A single phenylalanine is the feature to notice first on this site: it is the only aromatic side chain in the patch, and it sits on a strand among isoleucine, leucine, valine and asparagine. Around this strand face run loops rich in polar and small residues, with a methionine and two lysines among them. A binder here has to satisfy both greasy and polar neighbors. The target is a T9SS type A sorting domain-containing protein, and the binder is a nanobody.

Target sequence: MRHLLVLFAIFTLSTGAWADPTALPFPVSVGGQQAAMTEQSTNIAYIANPVSSGAAMAVKDVKGQIIVNIFPGDDKGNAKPGAQPFILLFDAGSTKNLSDNMQGKSLPAGWYLANVVGGGNTSRIAFQVK

Starting nanobody: QVQLQESGGGLVQAGGSLRLSCAASGRTSELVLYGWYRQAPGKERELVATISNTGRPNYADSVRGRFTIARDNAKNTVYLQMNSLNPEDTAVYYCNALRVHRATYDVTQYWGQGTQVTVSS

This is the structural model for those sequences.
């Protein structure tokens, strides 16, 4: 019993977080929906349902400043050629509405690719604005 | 690469004004946001003001109405006009720029060396 507890405790203490190579480096949500990988995508996670143009973005399991670049694109994760990004800046632990981008521009209905940068990592997501 | 060079810091009496400049050189065509941050001794660096590639400014609440950010595109230079300075504005002020790479969509931040602003009572 003691040896099993010691082995379990040592095993628990010595195992750090094990990253799933198919998961985002950190979770991202938009409009209360968590982005998730699909069977058709291995490097971009999707928000399942369209969101409002004022939807809030949040992150989990990351600290410090979050920088987001959001590109108009298609439903396959391709950015529109020549498009300028919309930028969000916020601290992890808070949220930022898509409508509060640094460009001050409302996001028209359509598909978007976002690169969410924080903690030395990037989570890439796609979502549709309704 | 992008290089940022600040100037215009110094010692000023409370109630006074300073104008900071940040000259950008190198590959400036992909810059999407310029900013000023400041760091006081023993504190974390904080955002002061930004100006986007569309010309829209944004300000921290602590400086709104006293500071103005402006951009001269012909000179690739960003200015921070600081009015009604008080001792709490004493800090090293850093210029920052965000580049979004067209091919990869990666973000790179560029930082200047910082310029000291000291506001005496």

Both chains are numbered straight along the sequences shown, so the nanobody positions will not match standard antibody schemes. Nobody has measured binding here: the structures and the outcomes alike are computed by a prediction model.

The phenylalanine is F71. Its strand neighbors include I67, N69, I87 and L89, and the loops contribute P85, M102, Q103, G104 and K105. In the starting model, CDR3 covers the strands, CDR2 lies along the 102–105 loop, and CDR1 bridges the two. Each round tries an edit on the best design so far, which we call the parent.

The first round takes S52N, in CDR2. Checked in silico, it looks like a severe binder downgrade. The parent's S52 rests against the target's Q103; N52 instead hydrogen-bonds to the backbone of M102. Elsewhere, the binder's V100 and Y105 both lose contacts with N69. A plausible reason is size: asparagine is bulkier than serine, and one new hydrogen bond may not repay the disturbance. The parent stays.

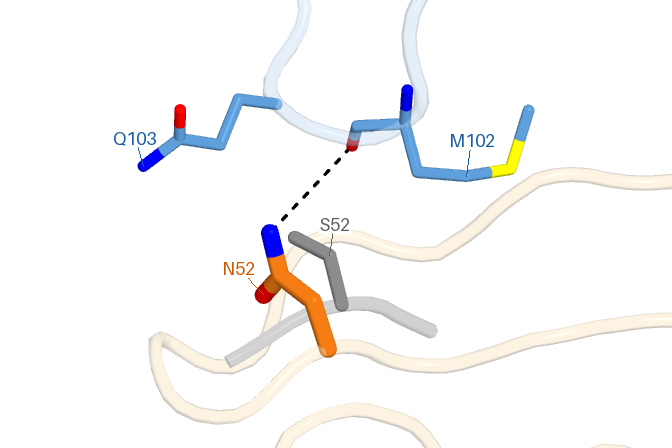
S52N in close-up, with the old side chain in gray, the new one in orange, and the target's M102 and Q103 in blue. These views use one predicted model apiece and draw its polar contacts as dashes; some don't hold up in repeat predictions, and the text doesn't count them.

Next is V100L, in the middle of CDR3. Here the edit lowers predicted binding by a wide margin. V100 nestles against N69, F71 and P85 of the target. With leucine, the model settles on no trustworthy placement, so the new contacts can't be read. Both side chains are greasy, so the likelier problem is leucine's extra bulk. The parent is unchanged.

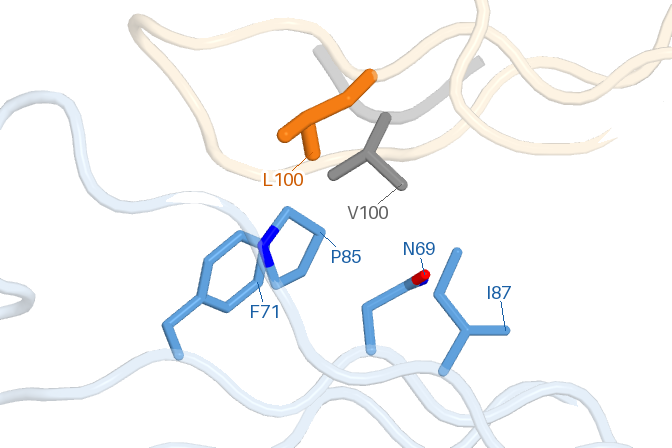
V100L beside the target's N69, F71, P85 and I87.

Now Y105N, also in CDR3. What the variant does to predicted binding, relative to the parent, is reduce it, plainly but less drastically than the edits so far. Y105 touches F71 and A79, and its backbone bonds to N69 and N115. N105 keeps F71 and the N115 bond but loses the other two. Asparagine has no ring and covers less surface, which probably contributes. The edit is dropped.

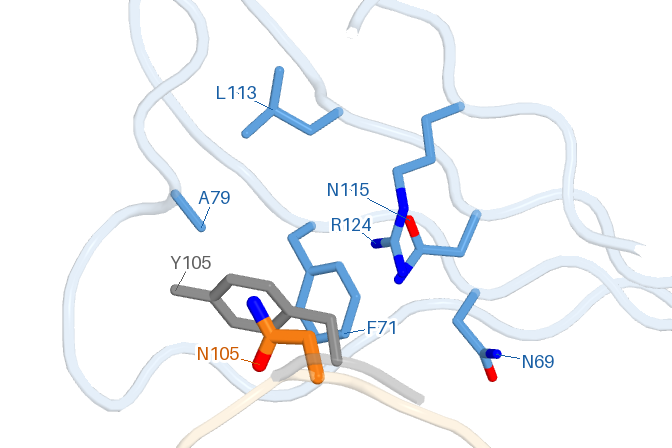
Y105N beside the target's N69, F71, A79, L113, N115 and R124.

Back to position 52 with S52D. In silico, this looks like another severe downgrade. The parent's serine makes a light contact with Q103; the aspartate version yields no dependable pose. Like asparagine, aspartate is larger than serine, and it also brings a negative charge. The prediction can't separate the two effects. S52 stays.

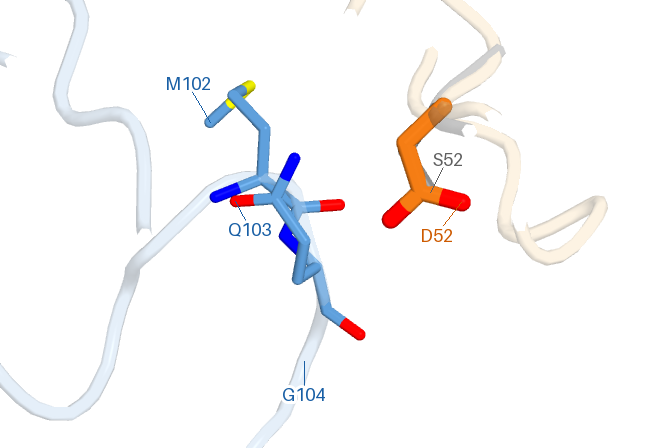
S52D laid onto the earlier design's pose, with the target's M102, Q103 and G104.

Q109R moves to the far end of CDR3. Here the edit lowers predicted binding strongly. Q109 lies against I67, a greasy strand residue. Arginine is longer and carries a positive charge, a doubtful partner for isoleucine, though with no reliable arrangement predicted this remains an inference. The parent keeps its glutamine.

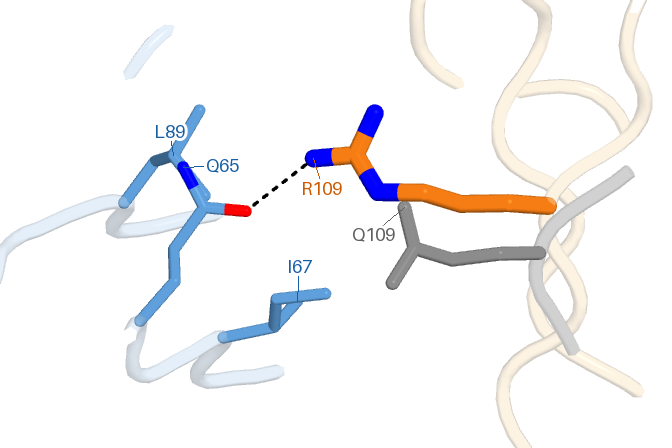
Q109R beside the target's Q65, I67 and L89.

S52K tests a long, positively charged side chain at position 52. What it does to predicted binding is reduce it greatly. The serine's contact with Q103 gives way to a model without a settled interface. Asparagine, aspartate and lysine differ in charge but are all larger than serine, so limited room is the simplest shared explanation. The edit is not carried forward.

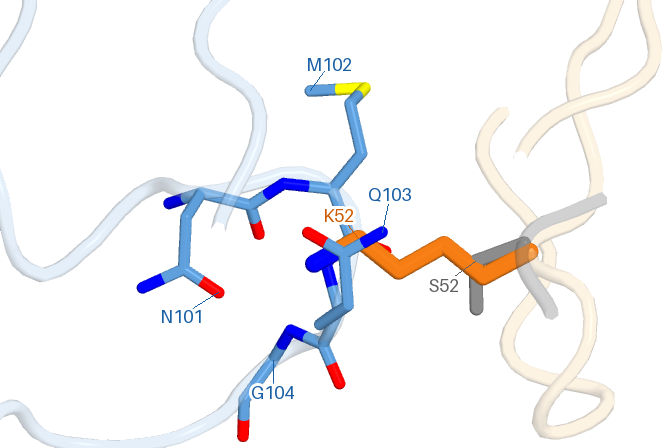
S52K laid onto the earlier design's pose, with the target's N101, M102, Q103 and G104.

In CDR1, the edit is V32F. Checked in silico, it looks like a large binder downgrade. V32 fits against P85 and I87. Phenylalanine is also hydrophobic, so greasiness alone doesn't account for the fall; its larger ring may simply not fit. The model offers no firm pose to confirm that. V32 remains.

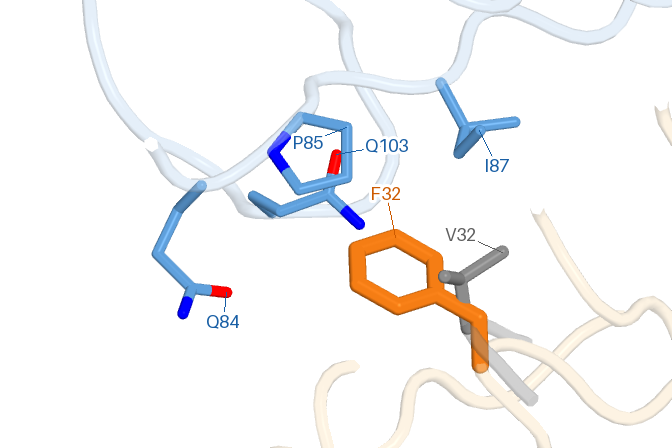
V32F beside the target's Q84, P85, I87 and Q103.

T54D returns to CDR2. Here the edit raises predicted binding, a plain gain. T54 touches Q103 and hydrogen-bonds to its backbone. D54 gives up both and forms a salt bridge with the target's K105. S52's contact with Q103 and Y105's backbone bond to N115 also disappear, so the edit has costs. Pairing opposite charges is the likely benefit. T54D is carried forward, and the parent now has D54.

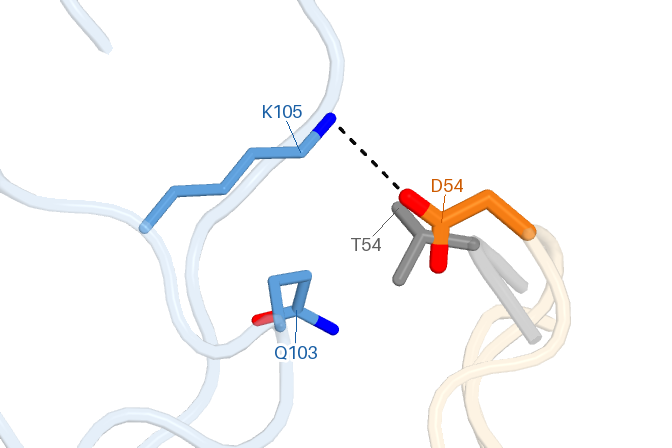
T54D beside the target's Q103 and K105.

R102W changes a CDR3 residue that has no steady target contact in the parent. What the variant does to predicted binding is reduce it heavily. An aromatic ring near F71 sounds attractive on paper, but no convincing placement emerges. Since R102 has no contact here to lose, the contacts don't explain the drop. The parent keeps R102.

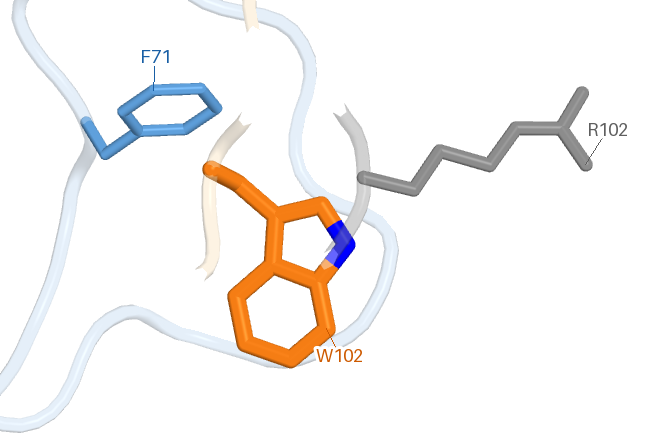
R102W laid onto the earlier design's pose, with the target's F71.

L33W goes into CDR1. In silico, it looks like a severe downgrade. L33 sits between L89 on the strand and M102 in the loop, a compact hydrophobic contact. Tryptophan is hydrophobic too, but much larger, and the model finds no stable arrangement for it. Excess size is the reasonable suspicion. L33 stays.

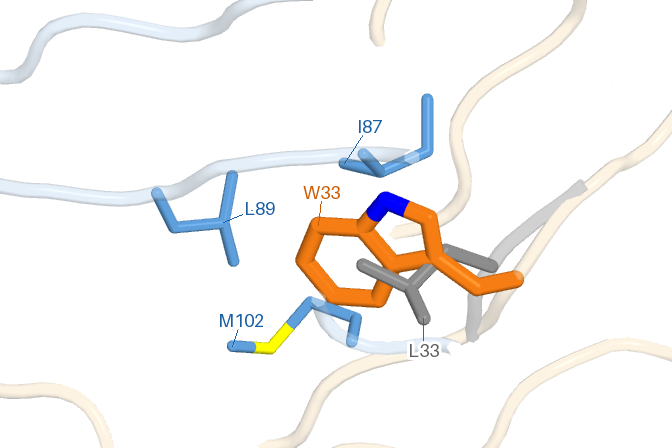
L33W laid onto the earlier design's pose, with the target's I87, L89 and M102.

R56H is in CDR2, facing the loop. Here the edit raises predicted binding, again a plain gain. Both R56 and H56 rest on Q103 and G104, so the direct contacts look alike; S52 also regains its touch on Q103. Histidine's flat, shorter side chain may suit this spot better than arginine's long, charged one, but the contact list shows little difference. The edit is kept, and the parent now carries D54 and H56.

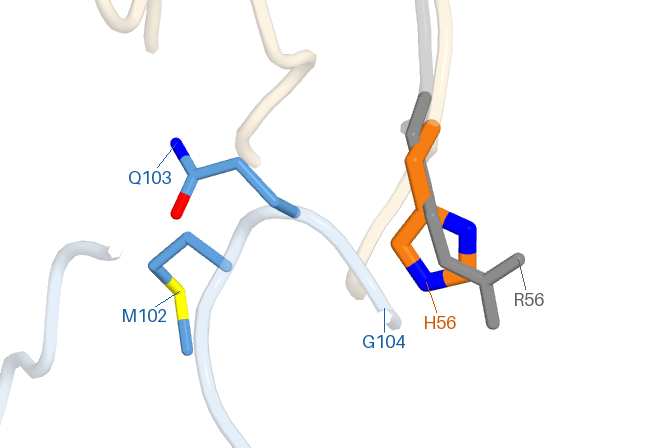
R56H beside the target's M102, Q103 and G104.

L33F offers position 33 a smaller ring than tryptophan. What it does to predicted binding is still a large reduction. L33 touches L89 and M102; F33 keeps L89, picks up I87 and loses M102, while the binder's T50 moves onto M102. Both aromatics tried here fare badly, which fits the idea that leucine's shape matters as well as its greasiness. The parent holds.

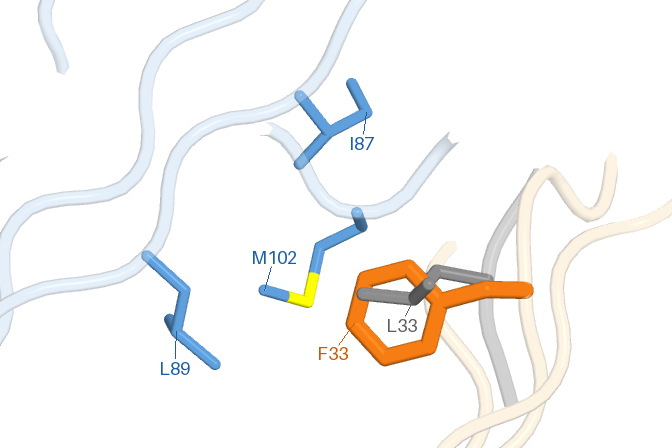
L33F beside the target's I87, L89 and M102.

H56Y swaps one ring for another. Checked in silico, it looks like a wash. H56 and Y56 both lie on Q103 and G104, with no other contact changes listed. A flat aromatic side chain seems to be what the two share, and tyrosine's extra size apparently neither helps nor hurts. With no predicted advantage, the edit isn't adopted, and H56 stays.

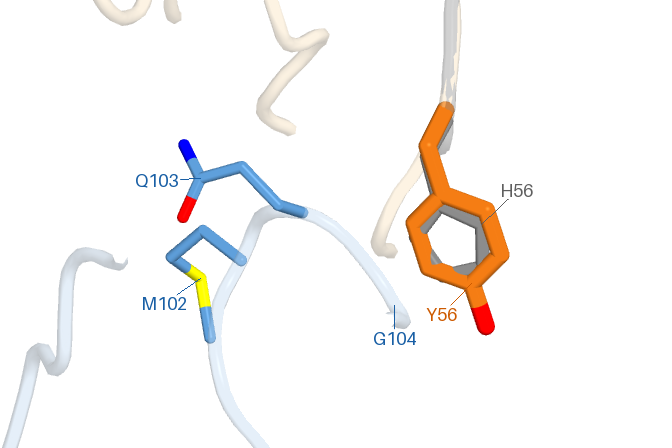
H56Y beside the target's M102, Q103 and G104.

S52A removes the serine's hydroxyl. Here the edit keeps predicted binding about steady. A52 still touches Q103, as S52 does, although the binder's L33 loses its contact with L89. Alanine is small, like serine, so this result agrees with the view that position 52 needs little bulk and doesn't depend on the hydroxyl. The parent keeps its serine.

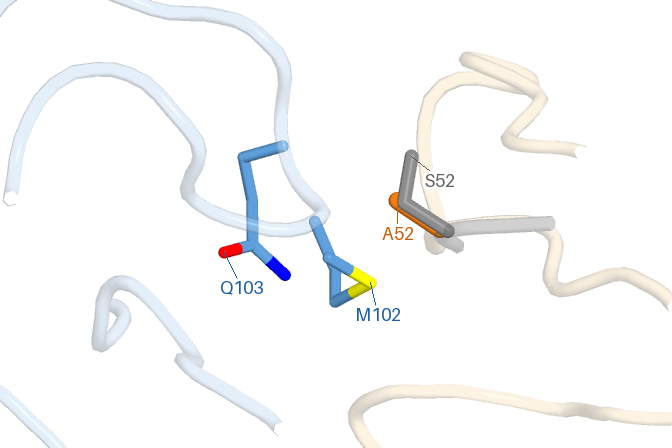
S52A beside the target's M102 and Q103.

L98F is a CDR3 edit. What it does to predicted binding is reduce it greatly. L98 covers I67 and I87; F98 holds I87 but trades I67 for M102. The effects spread: L33 leaves L89 for Q103, Y37 loses its hydrogen bond to Q65, and S52 loses Q103. New contacts from T50 to M102 and from H56 to K105 don't make up for this. The larger ring probably forces neighbors to move. L98 remains.

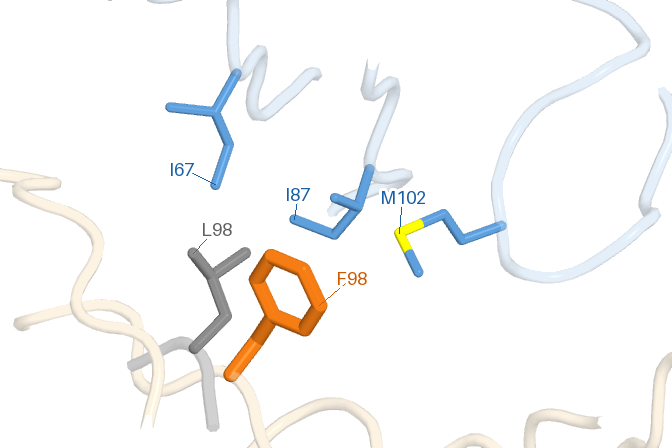
L98F beside the target's I67, I87 and M102.

T104I alters a CDR3 residue that touches nothing on the target, before or after. In silico, it looks like a plain binder upgrade. The changes are next door: R102 now lies against F71 and hydrogen-bonds to the backbone of K80, and Y105's backbone bonds to T122. In exchange, Y105 loses F71 and N69, and V32 loses P85. The isoleucine may favor a different loop shape, but the contacts alone don't settle why. The edit is carried forward, joining D54 and H56 in the parent.

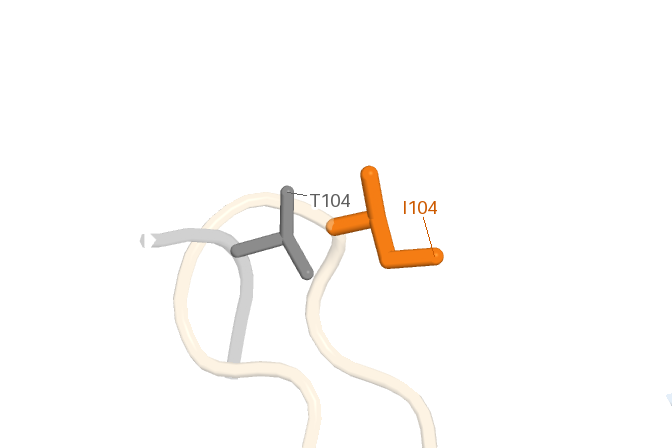
T104I in close-up, with no target residue near enough to be drawn.

R102N tests the arginine in its new setting. Here the edit lowers predicted binding sharply. R102 lies on F71 and hydrogen-bonds to the backbones of K80 and A83; N102 keeps only a faint contact with A83. Y105 also loses T122, though it regains N115. Asparagine is shorter and uncharged, so it likely can't reach what arginine reaches. R102 stays.

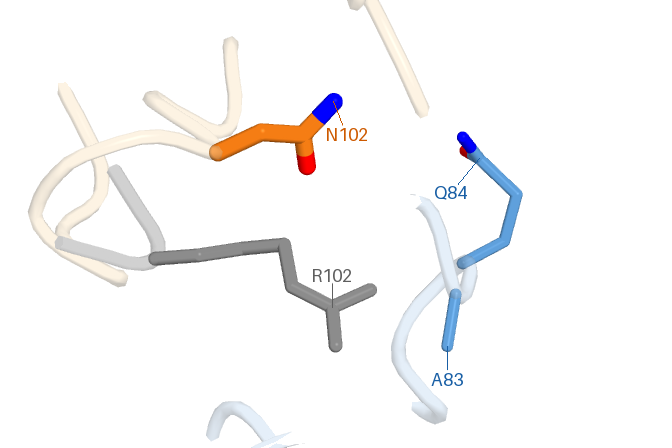
R102N with the old binder laid onto the new pose, beside the target's A83 and Q84.

H56S removes the ring at position 56. What it does to predicted binding is reduce it greatly. H56 covers Q103 and G104; S56 instead hydrogen-bonds to K105, and the whole binder shifts. V32 loses I87, L33 loses L89 and Y37 loses Q65, while N58 moves onto Q103 and G104. Serine is too small to replace the ring's surface, a likely contributor. The parent is unchanged.

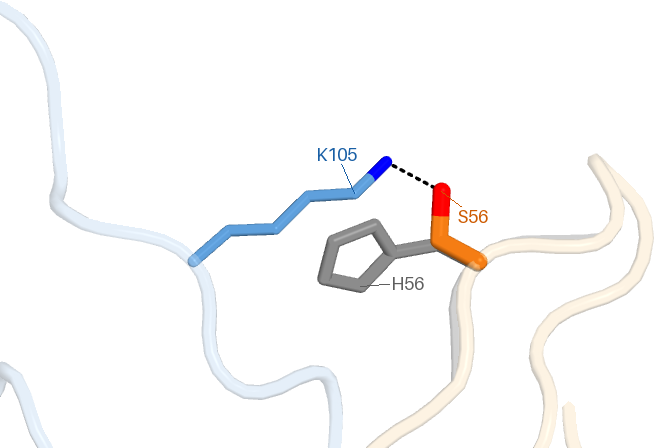
H56S with the old binder laid onto the new pose, beside the target's K105.

The best design overall is therefore the starting nanobody with T54D, R56H and T104I, and it is predicted to be far better than the start.

Final nanobody: QVQLQESGGGLVQAGGSLRLSCAASGRTSELVLYGWYRQAPGKERELVATISNDGHPNYADSVRGRFTIARDNAKNTVYLQMNSLNPEDTAVYYCNALRVHRAIYDVTQYWGQGTQVTVSS

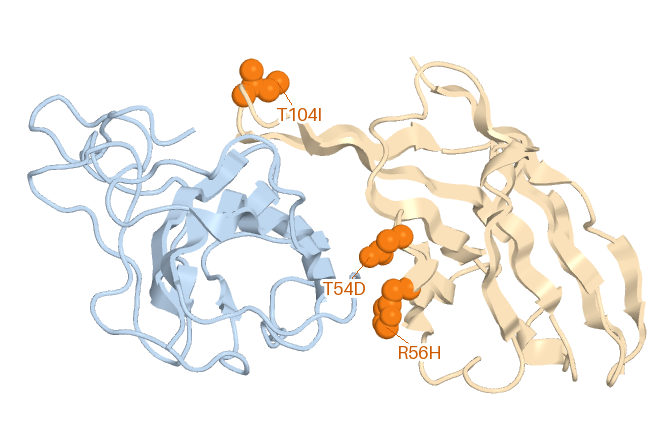
The whole final complex, with the target in pale blue, the binder in pale orange, and the side chains that differ from the start as orange spheres.

What does this target want from a binder? On the strand face, the predictions favor compact, greasy side chains: V32 against I87, L33 against L89 and M102, L98 against I67 and I87, and V100 against N69 and F71. Every larger hydrophobic tried at these positions is predicted to cost a great deal, so avoid filling them with rings or even, at 100, one extra carbon. V107 joins this greasy group but was never varied.

Along the loop, the predictions favor something small at 52, serine or alanine, an acid at 54 to meet K105, and a flat ring at 56 over Q103 and G104, where histidine and tyrosine score alike and serine falls far behind. In CDR3, they favor keeping arginine at 102, tyrosine at 105 and neutral glutamine at 109. Isoleucine at 104 helps without touching the target, a reminder that a residue can matter through its neighbors, even when the contacts don't say exactly how.